Q: The target is a MerR family transcriptional regulator from Bacillales: MKISELSKWTGASVRSIRHYEAKKLISSKRLDNGYRDFDESAIEVIKTIQLYLGLGLTTDQIEGILDCKHHNPQPEMDELCEELLETYESKLNEINNQINLLDAVKHRLEEQVERFRERKAQHDKTGVQS
The starting design is an 85-residue minibinder: SSLPEIIEEMYRILRLAEAALKSRSVNDMKRVLKIMDEFHSFLLERAANGDEDAKKLAREFGAAHDDYHDELDIRKDDLDAAANQ

Modelled complex:
């Protein structure tokens, strides 16, 4: 199928489909006239890419998931695929690191607020109360 | 037309396409697309008549033509998105 048809069926822009092809997440073949032709299976591959991008995975992580599906087309093997497990564990670690960073920022802000409250209280005692 | 002349014309058209892409003018890009359509049809007709060099050029030029058409579609989409601001 043409790239414009693939765009229509998936909702992905032509720019996105060209990007996925450049990243080798999907492939096409050249017809005798030089035009690109995509297999209909590319529809489901693009929908899978869109799902995992929406979950915050990188294109490298998505490539690992797609490689698992190509070697083991059985749905149950996707759940047992070591690359898929590693991808989810890596994403979980990234999220945990972000939580830890935000907690550190939160603690620093709390310390700053407390220091300003202490300075205000000390200033009020020395300048007004006595 | 001789093969060197055909190759020279192909490169001239490809340089026009490159300039139109850099301008990002939809009207200029459409004008060059029409020139590319005509030249691609010329190559395909010679290939259908048994010209093996034209067959190879039609495949190579066709790939550039297909990519150019995609870039025009992308440019139209970008303008449509900006117009909805």
């Amino acid at each position: 199928m043409k790239i414009s048809e693939l765009s229509k069926w998936t909702g992905a822009s032509v720019r996105s489909i060209r990007h996925y092809e450049a990243k080798k997440l999907i492939s096409s073949k050249r017809l005798d006239n030089g035009y690109r032709d995509f297999d209909e299976s590319a529809i489901e591959v693009i929908k899978t890419i869109q799902l995992y991008l929406g979950l915050g995975l990188t294109t490298d992580q998505i490539e690992g998931i797609l490689d698992c599906k190509h070697h083991n087309p059985q749905p149950e093997m996707d759940e047992l695929c070591e690359e898929l497990l590693e991808t989810y564990e890596s994403k979980l670690n990234e999220i945990n690191n972000q939580i830890n960073l935000l907690d550190a920022v939160k603690h620093r802000l709390e310390e700053q607020v407390e220091r300003f409250r202490e300075r205000k209280a000390q200033h009020d005692k020395t300048g007004v109360q006595s | 037309s001789s093969l060197p002349e055909i190759i020279e014309e192909m490169y001239r058209i490809l340089r026009l396409a490159e300039a139109a892409l850099k301008s990002r003018s939809v009207n200029d890009m459409k004008r060059v697309l029409k020139i590319m359509d005509e030249f691609h049809s010329f190559l395909l007709e010679r290939a259908a008549n048994g010209d093996e060099d034209a067959k190879k050029l039609a495949r190579e030029f066709g790939a550039a033509h297909d990519d150019y058409h995609d870039e025009l579609d992308i440019r139209k989409d970008d303008l449509d998105a900006a117009a909805n601001q």
Where do they meet?

A: The target's site includes a helical patch around V14, R15 and R18, and a stretch of strand and loop from R30 to R36. The binder covers it mainly with helix 3, helped by helix 2. All structures and binding effects here are computed predictions, not measurements.

Q: What does R59F do in the binder?

A: R59, on helix 3, lies against target R30, hydrogen-bonds to the backbone of R30 and L31, and forms a salt bridge with D32. The replacement is expected to enhance affinity greatly, and this mutant becomes the current lead. F59 rests across target R30, L31, D32 and G34, where a broad ring probably gains more from burial than arginine does from polar bonds.

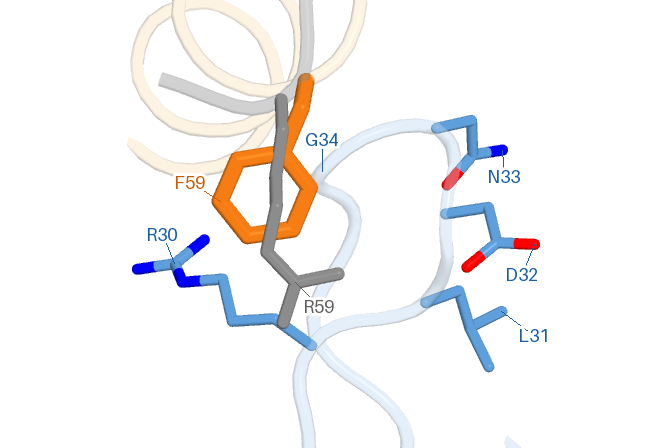
R59F beside target R30 to G34, with the old side chain gray, the new one orange and target residues blue. Here and below, any dashes link polar atoms that lie close in one sampled model; the text follows the consensus of the predictions, so the two can differ.

Q: What about D77E?

A: D77, far along helix 3, only grazes target S13 and V14. The replacement is predicted to be advantageous and is carried forward. E77 packs against both and hydrogen-bonds to the backbone of V14 and R15, so the extra methylene seems to supply the necessary reach.

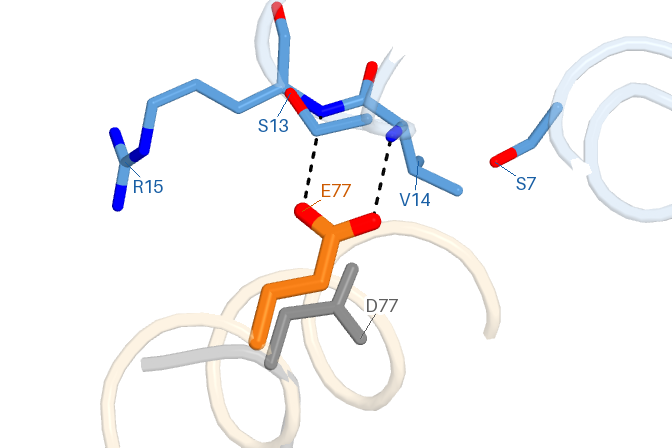
D77E near target S13, V14 and R15.

Q: And L44D?

A: L44, on helix 2, leans on target N33. This mutant comes out behind in the prediction. D44 hardly reaches N33, and binder H40 loses its hydrogen bond to target Y35, although binder H69 gains contact with that ring. Aspartate is probably too short and polar to cover the loop.

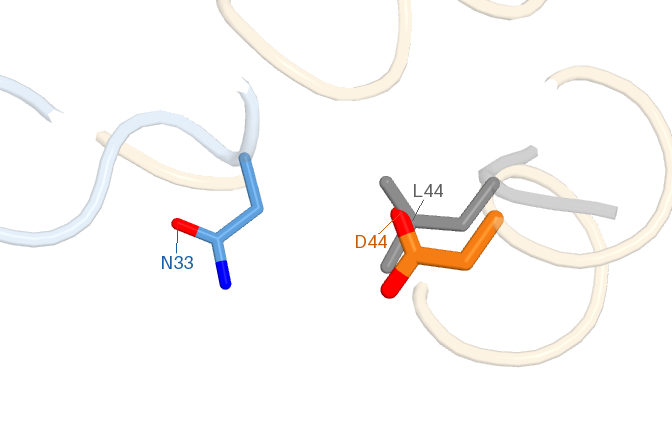
L44D beside target N33.

Q: How does F59N/D66S fare?

A: F59 covers the target's strand and loop, while D66, midway along helix 3, pairs with target R30 and R36, touches Y35 and hydrogen-bonds to the R36 backbone. The combination is predicted to be severely damaging. N59 bonds to the backbone of target L31 and D32, S66 keeps only Y35, and binder E77 loses its bond to target R15. Lost ring packing and lost charge pairing may both contribute.

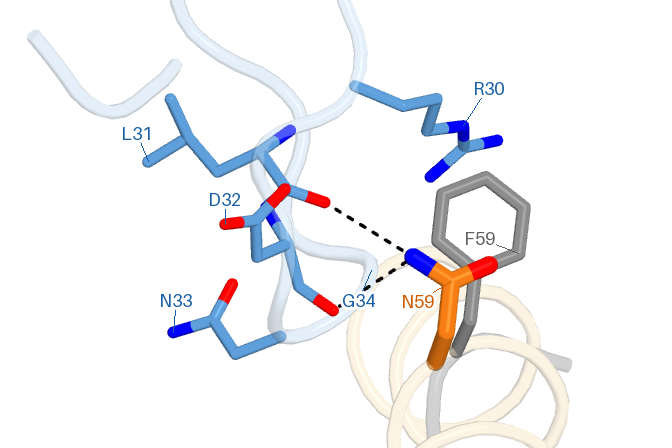
F59N beside target R30 to G34.

Q: What happens with H65W?

A: H65, on helix 3, packs against target Y35 and hydrogen-bonds to it. Tryptophan is predicted to be tolerated, with no clear gain, so the current lead stays. W65 keeps the packing without the bond, suggesting that the bond is dispensable.

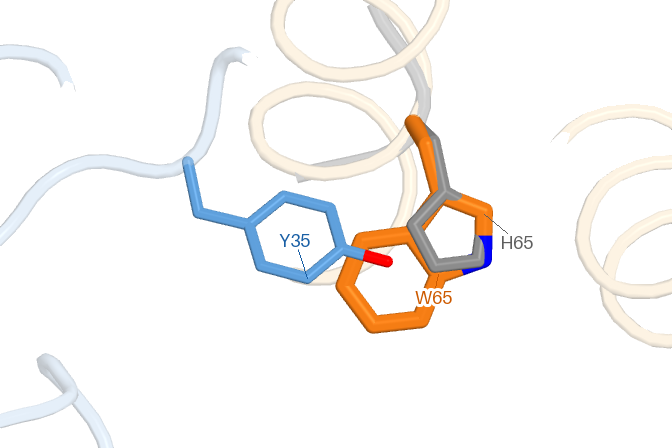
H65W beside target Y35.

Q: And with D73Q?

A: D73, on helix 3, rests on target V14. The mutant comes out about level in the prediction and is not kept. Q73 still meets V14, a contact that apparently needs no charge. Elsewhere, binder D66 loses its salt bridges and binder D70 its packing against target R18, at no evident net cost.

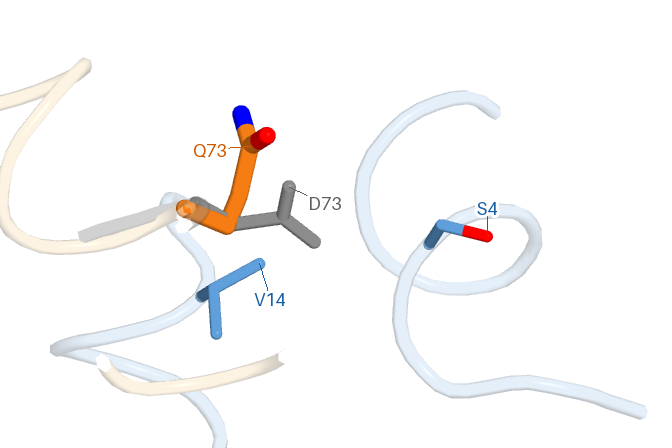
D73Q near target S4 and V14.

Q: What does H65R/D70T do?

A: H65 contacts target Y35, and D70, on the same helix, lies against target I3, V14 and R18 while pairing with R18 and R36. This mutant comes out ahead in the prediction and becomes the current lead. R65 both packs and bonds with Y35, whereas T70 only brushes its neighbours. Binder I74 gains contact with target R18, but binder D66 loses its salt bridges and binder H40 its bond to Y35. The contacts do not readily explain the gain, and neither replacement can take sole credit.

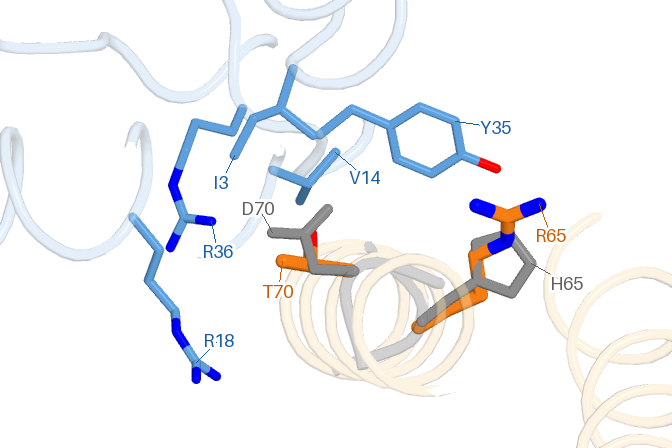
H65R/D70T among target I3, V14, R18, Y35 and R36.

Q: How about I74E?

A: I74, on helix 3, nestles against target V14, R15 and R18. Glutamate is expected to reduce affinity sharply. E74 forms salt bridges with the arginines but keeps its packing only against R15. The likely lesson is that valine and the arginines' carbon stems offer a nonpolar seat, despite the surrounding positive charge.

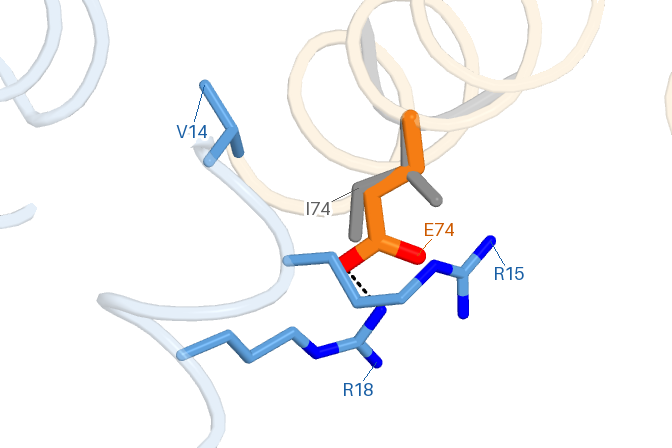
I74E among target V14, R15 and R18.

Q: What about E71W?

A: E71, on helix 3, forms a salt bridge with target R18. The replacement is predicted to be highly damaging. No reliable bound arrangement emerges, so the new contacts are unknown, though losing the charge pair is a plausible cause.

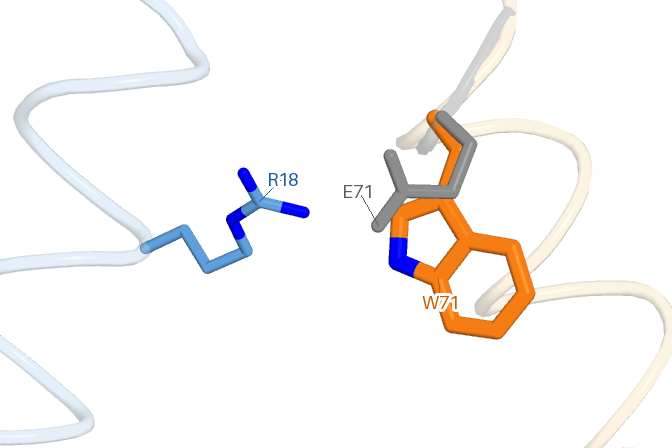
E71W overlaid on the current lead's pose, beside target R18.

Q: And L44R/E71M?

A: L44 touches target N33, and E71 pairs with target R18. The mutant falls far behind in the prediction, and its placement is uncertain. Removing an acid and adding a base could both be unfavorable near so many target arginines, but their effects cannot be separated.

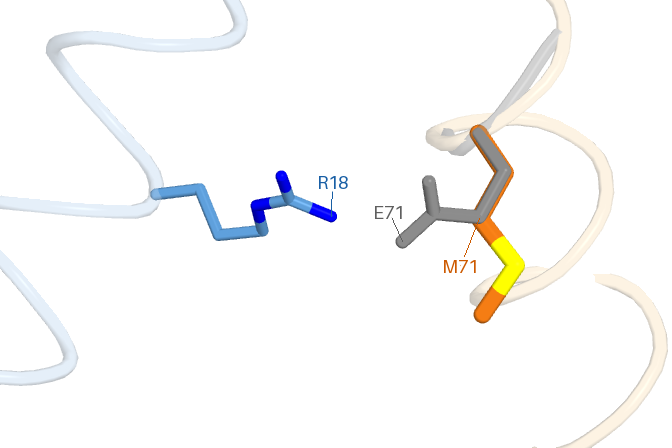
E71M overlaid on the current lead's pose, beside target R18.

Q: What comes of A63I/E71Q?

A: A63, on helix 3, sits against target R30 and G34, while E71 pairs with R18. Together the replacements are expected to reduce affinity greatly. I63 keeps alanine's partners, but Q71 scarcely meets R18, and binder I74 loses contact with it too. Glutamine is close to glutamate in size, which points toward the missing charge, although bulk at 63 may also matter.

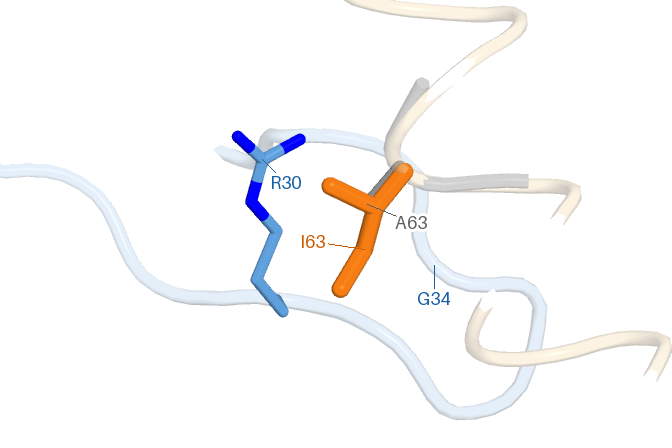
A63I beside target R30 and G34.

Q: How does D78Y fare?

A: D78, toward the end of helix 3, makes a salt bridge with target R15. Tyrosine is predicted to be very damaging, and the modelled complex is too uncertain to show its contacts. A neutral ring presumably cannot stand in for the carboxylate.

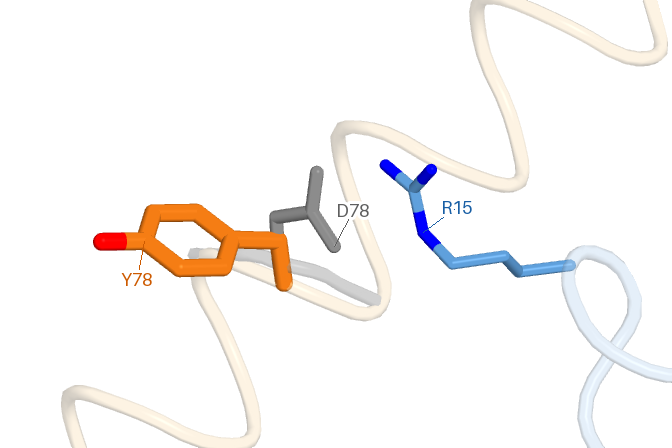
D78Y overlaid on the current lead's pose, beside target R15.

Q: What about F59I/A63E?

A: Both original residues touch target R30 and G34, and F59 also covers L31 and D32. This mutant comes out far behind in the prediction, without a trustworthy binding mode. Branched isoleucine may fit less well than a flat ring, or glutamate may crowd the spot that alanine fills.

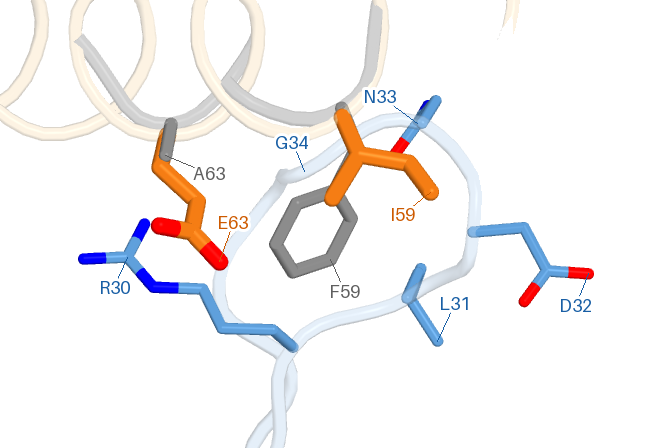
F59I/A63E overlaid on the current lead's pose, beside target R30 to G34.

Q: And I74T/D78S?

A: I74 lies against target V14, R15 and R18, and D78 pairs with R15. The combination is expected to reduce affinity steeply. The binder cannot be placed with confidence, but these smaller, neutral side chains would plausibly give up both nonpolar cover and charge pairing around R15.

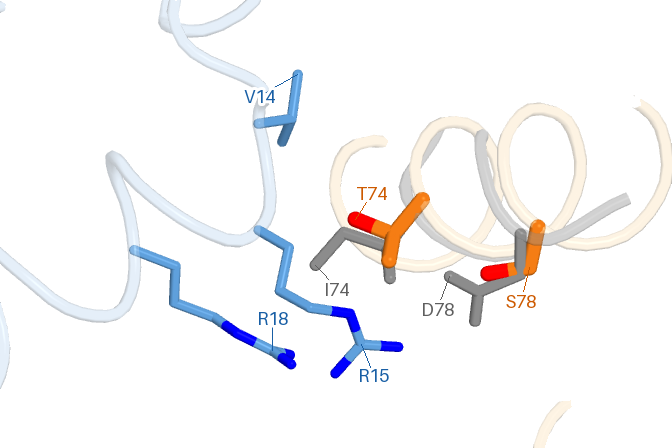
I74T/D78S overlaid on the current lead's pose, near target V14, R15 and R18.

Q: What happens with R65V?

A: R65 rests on target Y35 and hydrogen-bonds to it. Valine is predicted to be tolerated, about even with the current lead, which keeps arginine. V65 retains only the packing, while binder D66 regains its salt bridges and binder A63 loses contact with target R30 and G34. Arginine thus seems unnecessary here, which indirectly suggests that D70T matters more in the H65R/D70T pair.

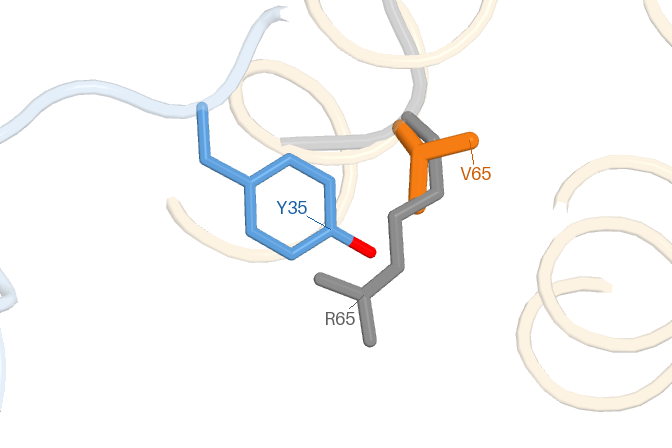
R65V beside target Y35.

Q: How about A58T/A63Q?

A: A58, on helix 3, only skims target N33, whereas A63 fits against R30 and G34. The pair is predicted to be damaging. T58 and Q63 keep much the same contacts, and binder D66 even regains a salt bridge with target R30, so the contacts leave this result unexplained.

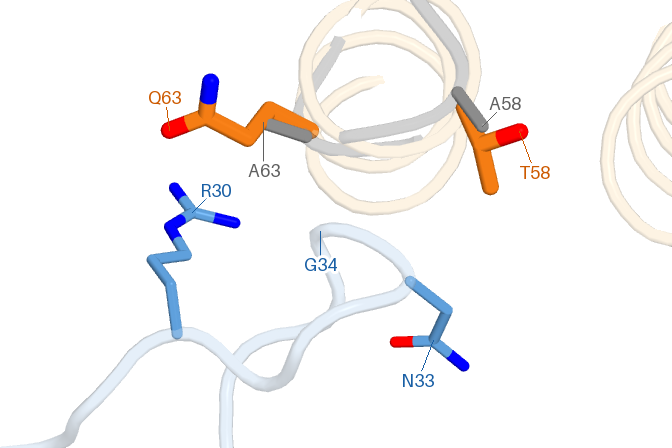
A58T/A63Q near target R30, N33 and G34.

Q: And A58H/D78N?

A: A58 lies at the fringe of target N33, and D78 pairs with target R15. The mutant lands far behind in the prediction, with no dependable picture of the complex. Asparagine keeps aspartate's shape without its charge, so a lost salt bridge would fit the other mutants at 78, though H58 could contribute.

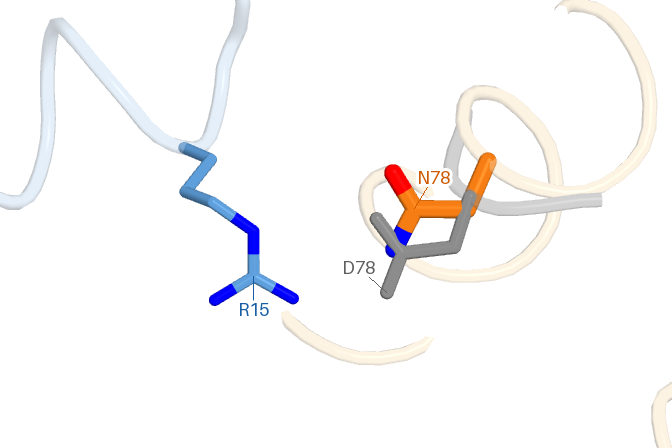
D78N overlaid on the current lead's pose, beside target R15.

Q: Which design ranks highest overall?

A: The one carrying R59F/H65R/D70T/D77E, which comes out far ahead of the start in the prediction and has a confidently modelled interface: SSLPEIIEEMYRILRLAEAALKSRSVNDMKRVLKIMDEFHSFLLERAANGDEDAKKLAFEFGAARDDYHTELDIRKEDLDAAANQ

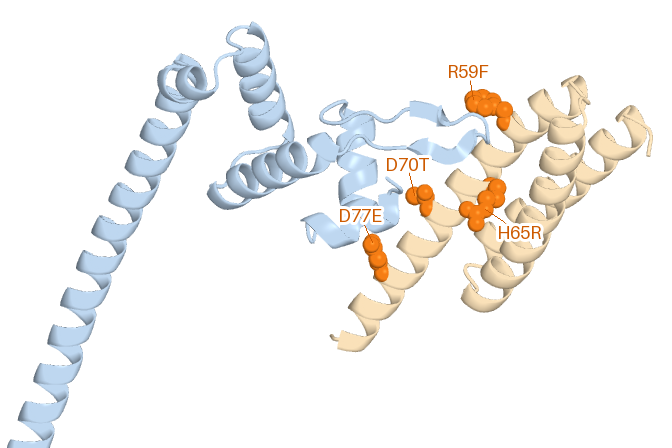
The whole final complex, with the target pale blue, the binder pale orange and the side chains that differ from the start as orange spheres.

Q: What does this target want from a binder?

A: The predictions favor a helix that combines nonpolar packing with well-placed acids. On the binder, that means phenylalanine at 59 to cover the target's strand and loop, and isoleucine at 74 against target V14, R15 and R18. It also means glutamate at 77, long enough to reach the backbone of V14 and R15, and acids at 71 and 78 facing R18 and R15, respectively.

Leucine is preferred to aspartate at binder position 44, and alanine is the safest choice at 63, although larger residues there appear only alongside other replacements. Binder H40, D66 and D67 also contact the strand and loop, but their individual worth is untested. Position 65 accepts varied side chains that lie against target Y35, and 73 accepts glutamine.

The predictions argue against removing the acids at 71 and 78 or trading nonpolar packing for charge. An arginine-rich site does not reward acids everywhere: glutamate at 74 is strongly disfavored despite its salt bridges, and the top design has threonine in place of aspartate at 70.